Target, an HTH cro/C1-type domain-containing protein from Mesoterricola silvestris: MAVRILGGTPMNDQDAPFFQALGSRIASARKALNRTQQELADQLGVAQQTYAKWEMGRARIQVDMLPRLAQGLQVSMDELVGVKTGPQPKRGPANNFEKRIERMRKLPRTKQQLILDMLDAFLAKASH

Starting minibinder, 94 residues: SKELKKGAKKVRELADNMKIVLELVDDVDKDDLADFMRDLFKGKGVPDDVVDMFSKHLAEMLAKYPKKSSPSDMQDALNYAMVGFEEEVEEALN

The two are predicted to dock like this:
Amino acid sequence: MAVRILGGTPMNDQDAPFFQALGSRIASARKALNRTQQELADQLGVAQQTYAKWEMGRARIQVDMLPRLAQGLQVSMDELVGVKTGPQPKRGPANNFEKRIERMRKLPRTKQQLILDMLDAFLAKASH
Amino acid sequence: SKELKKGAKKVRELADNMKIVLELVDDVDKDDLADFMRDLFKGKGVPDDVVDMFSKHLAEMLAKYPKKSSPSDMQDALNYAMVGFEEEVEEALN
């Protein structure tokens, strides 16, 4: 496999295109709100350094955090995770993704991380 | 045969995980799915003959779907491919 799946170690630097793209969207959305990293970090209950790593794509964001992050950034979950690729008609209600995330939150955290690693690798291969 | 059984168990585990990944995407290019699954299995140490066996079953199922397919259809294709694959594994173990 050319894509790192289950390396067993946390992501270092800009290894994963999914988290890099997510981080860029997070930074753009925050700047559009004229908010500082410290303000968002405080709102989310995390250290500013942790939040900064998210924006840099240097740390994986736990699935539990994604709905709160989308709310704090005033974007939809679809916008945050980039599930829209190209000009395609929207399928179903927008909150379907939130229900899928809630289902995933019931999994053990190691499984959640595995799923996110696989998603990142799949999206990178799909050339969106 | 112990390698076959272990490989088949790993294939099922990874395919089950991929079905969860598919919950998080919109439209799926079936050729990208097939290529990704092959690379995933090889990267996780599944022996090449086991990878080829599953990939054959997946290709047979995917032939029935358009190139751009829904995630639900691709989950179905993985489920159907798994049935044929596990039947072939059971026959080989006997």

The starting site lay on the target's C-terminal helices, where a hydrophobic stretch of L107, I115, M118, L119 and F122 was flanked by basic R100, R103, K111 and K125. The binder met it with helices 1 and 2. All structures and binding outcomes here were predicted computationally, not measured.

## Candidate 1: D35Y and F36T

D35Y with F36T gave much weaker computed binding. Both original helix 2 residues had rested against target K125, and F36 also against A121 and F122. No reliable pose emerged, so the loss could not be traced to particular contacts.

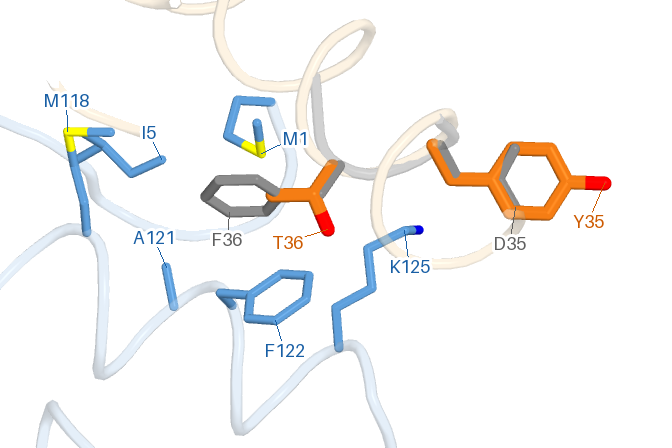
F36T and D35Y overlaid on the earlier pose near target A121, F122 and K125, with old side chains gray, new ones orange and target residues blue. These views use one predicted model apiece and draw its polar contacts as dashes; a bond that most other predictions lack is treated as absent in the text.

## Candidate 2: I20V and D35Y

The predicted effect of I20V and D35Y, judged against the current lead, was a reduction in binding. In helix 1, the shorter valine kept target I115 but no longer reached L107. Binder positions 35 and 36 both lost target K125, so thinner packing on either helix may have contributed.

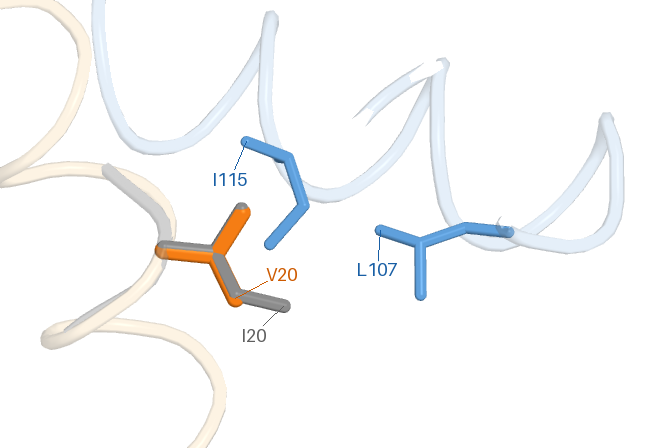
I20V beside target L107 and I115, with the old binder superimposed.

## Candidate 3: E23S and F36D

Next came E23S and F36D, which sharply diminished predicted binding. Binder E23 had lain against target R100 and formed a salt bridge with R103. The new pose was uncertain, but removing that charge and placing a carboxylate beside target F122 were both plausible costs.

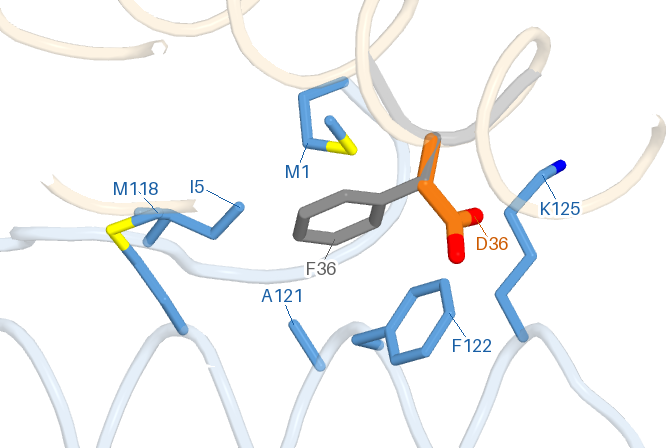
F36D overlaid on the earlier pose near target A121, F122 and K125.

## Candidate 4: I20Y and L40Y

For I20Y with L40Y, computed binding was essentially unaltered. Binder Y20 kept target L107 and I115 and added R103. In helix 2, Y40 settled onto target M118, which leucine had only grazed. Binder F36 and M37 also gained M118 while N17 lost it, but this repacking brought no net benefit.

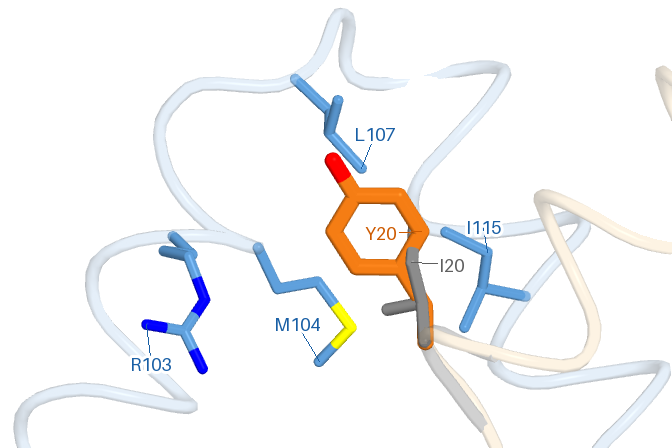
I20Y among target R103, L107 and I115, with the old binder superimposed.

## Candidate 5: L33I and D39Y

The effect of L33I and D39Y on modelled binding was neutral. Binder I33 engaged target F122 more fully than leucine had, and V28 and D32 joined it. Y39 replaced a salt bridge to target K125 with packing, so nonpolar contact may have offset the lost charge pair.

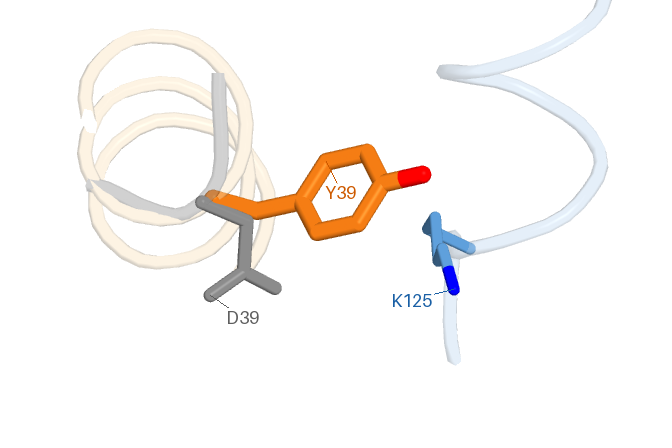
D39Y beside target K125, with the old binder superimposed.

## Candidate 6: D26E and D32N

D26E and D32N left predicted binding about the same. Binder loop position 26 had no stable target contact with either acid. In helix 2, D32 had rested on target A126, whereas asparagine only brushed F122, K125 and A126, suggesting that this charge mattered little.

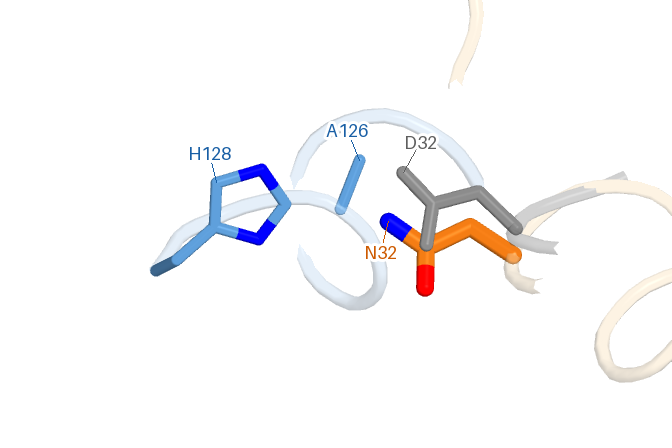
D32N near target A126 and H128.

## Candidate 7: D35K and F36R

Weaker binding was computed for D35K with F36R. Both substitutions put positive charge where the binder had touched target K125. Repulsion was a reasonable explanation, though there was no dependable pose to check it against.

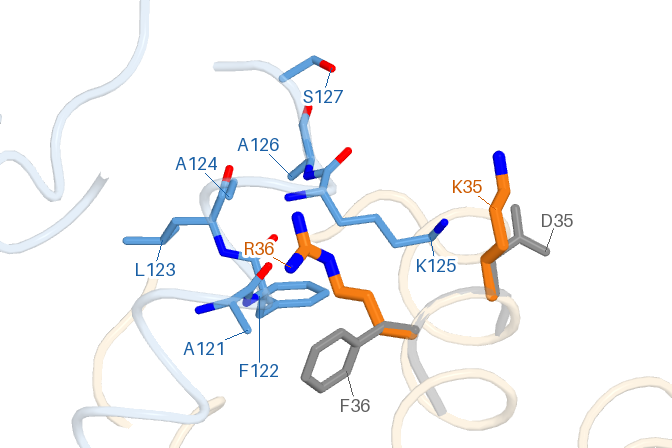
F36R and D35K overlaid on the earlier pose near target F122, K125 and A126.

## Candidate 8: L24Y and F36Y

Relative to the current lead, L24Y and F36Y reduced predicted binding. Binder L24, in helix 1, had sat against target L119, and F36 against A121, F122 and K125. Tyrosines may have fitted these surfaces poorly, but the pose was too uncertain to tell.

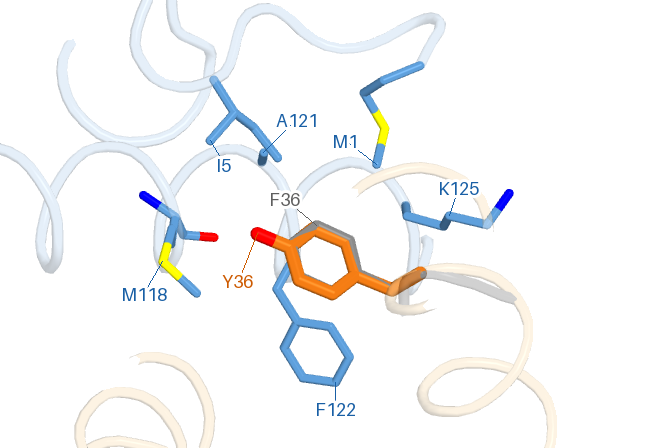
F36Y overlaid on the earlier pose near target A121, F122 and K125.

## Candidate 9: V25A and L40V

With V25A and L40V, modelled binding was diminished. Binder loop residue V25 had only skimmed target R100, L119, F122 and L123, and L40 had skimmed M118. Such light contacts did not explain the loss, and no convincing pose was found.

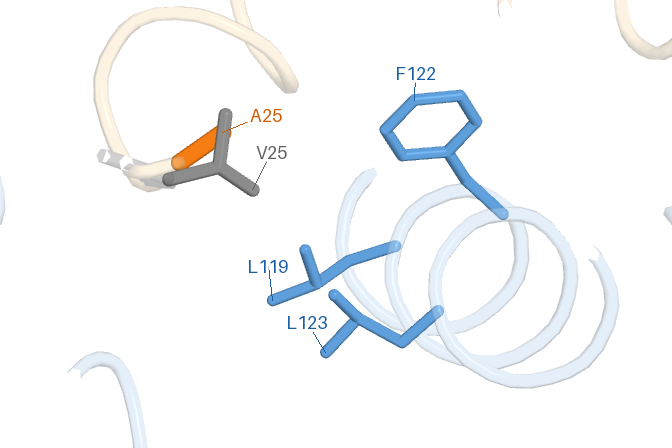
V25A overlaid on the earlier pose near target L119, F122 and L123.

## Candidate 10: V11I and G84L

V11I with G84L gave tighter computed binding and became the current lead. Position 11, in helix 1, made no lasting target contact before or after. In helix 4, leucine reached target M56 and R58 where glycine had offered no side chain, and binder N79 gained a hydrogen bond to target Q48. Packing on this second, N-terminal patch was the likelier source of the gain, although neither substitution was tested alone.

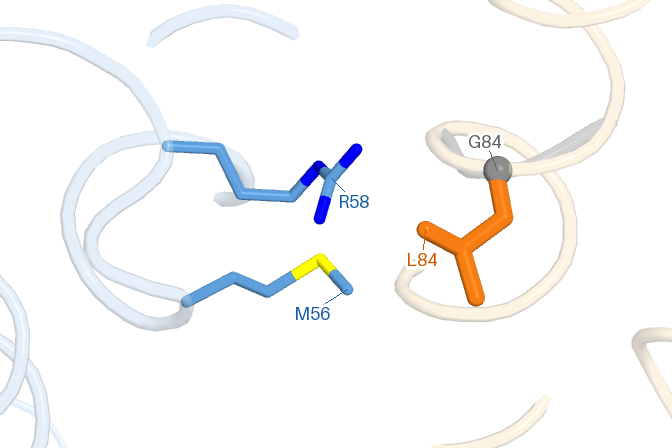
G84L beside target M56 and R58, with the old binder superimposed.

## Candidate 11: V21W and L24W

The predicted effect of V21W and L24W on the new lead was a large reduction in binding. Binder V21 had nestled among target I115, M118 and L119, with L24 also on L119. No trustworthy pose remained, perhaps because the indole rings overfilled a closely packed surface.

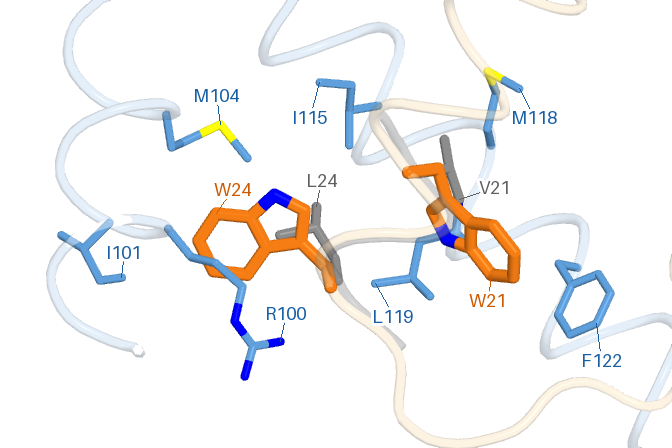
L24W and V21W near target I115, M118 and L119.

## Candidate 12: E23Y and D35M

E23Y and D35M were examined next, and predicted binding was unaffected. Binder Y23 kept the backbone hydrogen bond to target R100 and lay against target T36, R100 and R103, possibly compensating for the missing salt bridge. M35 lost touch with target K125, so that contact appeared dispensable here.

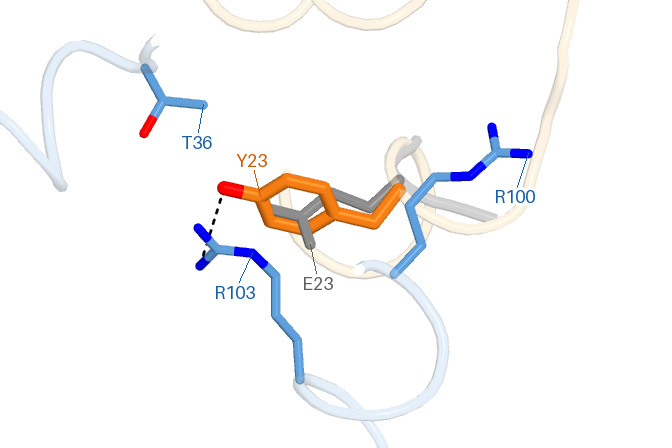
E23Y among target T36, R100 and R103.

## Candidate 13: L24R and F36T

Computed binding was roughly unchanged by L24R with F36T. Binder R24 still touched target L119, presumably through its aliphatic stem, and the threonine kept F122 and K125 but lost A121. Binder V25 and V28 moved onto target F122 as M18 left it, and D32 gained K125. F36T had accompanied a large loss in candidate 1, so its cost seemed to depend on the partner substitution or the added helix 4 packing.

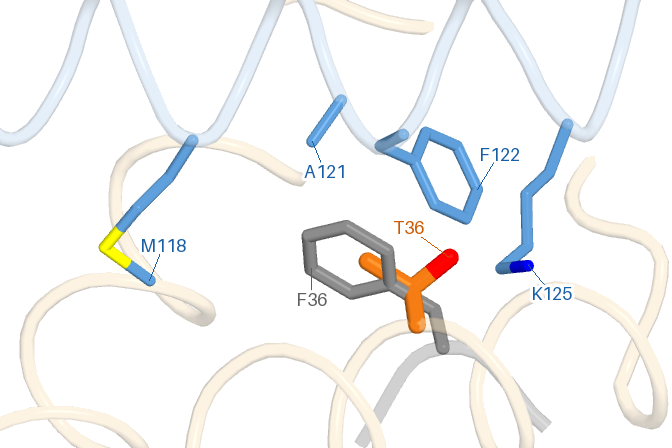
F36T near target A121, F122 and K125.

## Candidate 14: D26G and S72M

The effect of D26G and S72M on predicted binding was a large improvement, making this the current lead. Serine in helix 4 had made no steady contact, whereas the long, flexible methionine lay against target K31, N34 and R35. Binder Y80 gained packing on target E55 and V28 on F122, while I20 lost L107 and E23 its backbone hydrogen bond to R100. The methionine probably helped by extending the second patch, but G26, though not a contact, could have relaxed the binder's loop.

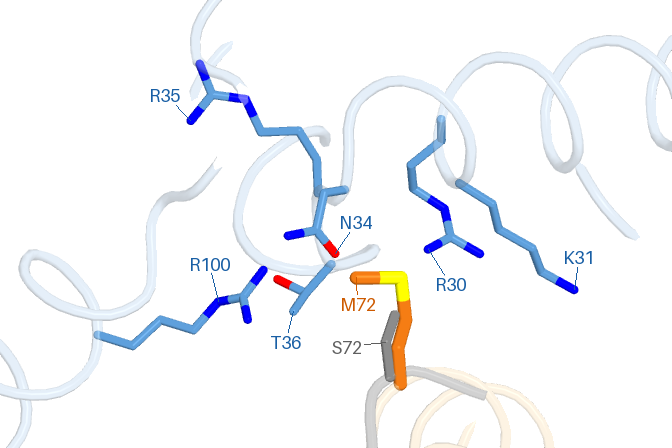
S72M beside target K31, N34 and R35.

## Candidate 15: D35N and F36L

D35N and F36L diminished modelled binding. Leucine kept the phenylalanine's partners, but N35 left target K125 and binder D39 lost its salt bridge there. Farther away, binder K19 lost its hydrogen bond to target Q48, and V83 left A52. These losses apparently outweighed gains elsewhere, including binder L40 on target M118.

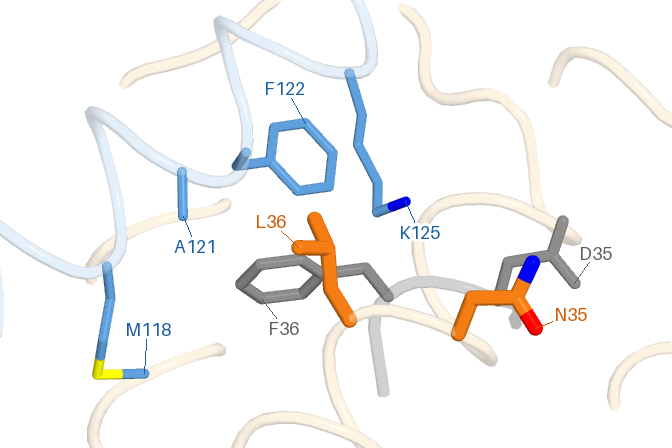
F36L and D35N near target A121, F122 and K125.

## Candidate 16: D39N and L84Y

D39N with L84Y yielded weaker computed binding. Binder N39 gave up the salt bridge to target K125 without the packing that tyrosine had supplied there, and F36 lost K125 too. Y84 retained target M56 and R58, but neighboring binder V83 left A52. Either substitution could have been responsible.

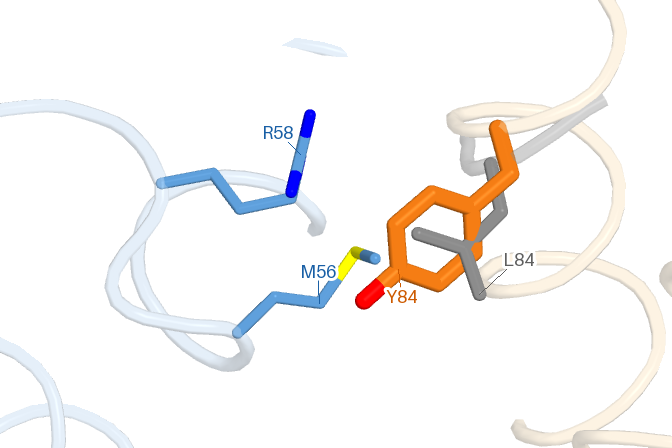
L84Y beside target M56 and R58.

## Candidate 17: V28W and D73E

Against the current lead, V28W and D73E greatly reduced predicted binding. Tryptophan in the binder's loop added target L123 and A126 to valine's contact with F122. In helix 4, however, both E73 and D76 lacked the earlier salt bridges to target K31, suggesting that the extra packing could not replace well-placed charges.

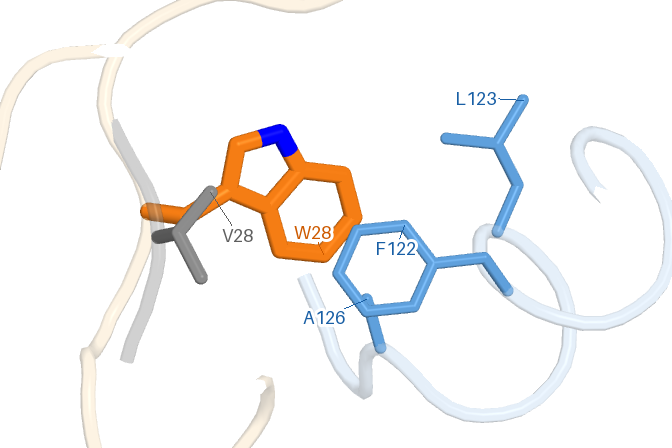
V28W against target F122, L123 and A126.

## Candidate 18: D76E and L84P

Under D76E and L84P, modelled binding fell steeply. Binder E76 preserved the salt bridges to target R30 and K31. P84 only grazed target M56 and R58, and binder V83 left A52. Proline was the likelier cause, since it shortens the side chain and tends to distort a helix.

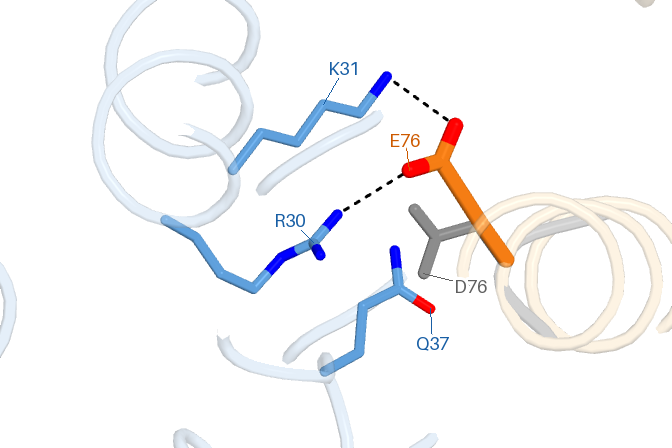
D76E near target R30, K31 and Q37.

## Candidate 19: R12L and Y80W

Far weaker binding was computed for R12L with Y80W. In helix 1, leucine lost arginine's contact with target Q49. In helix 4, tryptophan kept target M56 but lost tyrosine's packing on E55 and its hydrogen bonds to Q37 and E55. The missing hydroxyl probably mattered, though it was not tested separately.

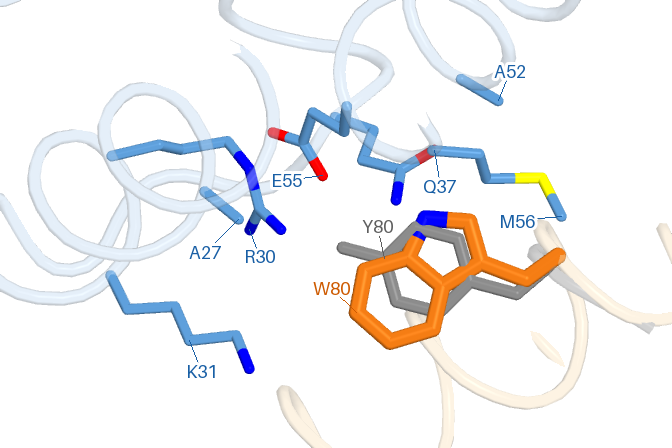
Y80W near target Q37, E55 and M56.

## What the target wants

Candidate 14, carrying V11I, D26G, S72M and G84L, was best overall, with a confidently modelled interface and much stronger predicted binding than the start.

Final sequence: SKELKKGAKKIRELADNMKIVLELVGDVDKDDLADFMRDLFKGKGVPDDVVDMFSKHLAEMLAKYPKKSSPMDMQDALNYAMVLFEEEVEEALN

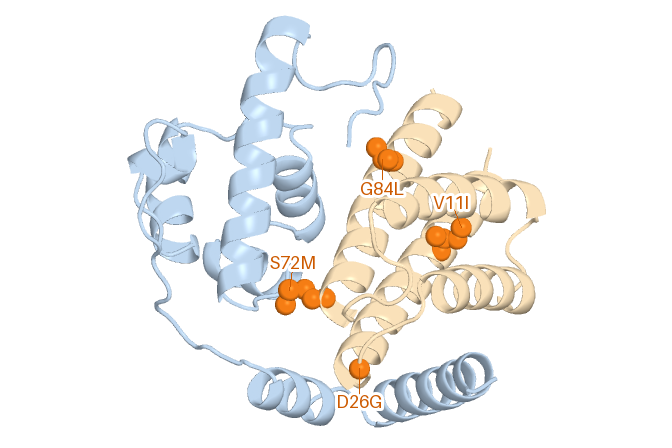
The final complex, with the target pale blue, the binder pale orange and substituted side chains as orange spheres.

The predictions favored a binder that held both target patches. On the C-terminal one, binder N17 hydrogen-bonded to target K111, while M18, I20, V21, L24, V28 and F36 covered the hydrophobic run from I115 to F122. Moderate-sized nonpolar side chains suited this face, with an acid or a packing tyrosine at binder position 39 for target K125.

Both improvements added nonpolar side chains to helix 4: methionine at 72 against target K31, N34 and R35, and leucine at 84 against M56 and R58. Around them, the models favored binder D73 and D76 for the target's K31 and R30, N79 and Y80 for hydrogen bonds to its Q37, Q48 and E55, and V83 for packing on its A52, K53 and M56.

As all substitutions came in pairs, the warnings are tentative. The predictions disfavored tryptophans at binder positions 21 and 24, positive charges facing target K125, proline at 84, and changes that broke helix 4's salt bridges or hydrogen bonds.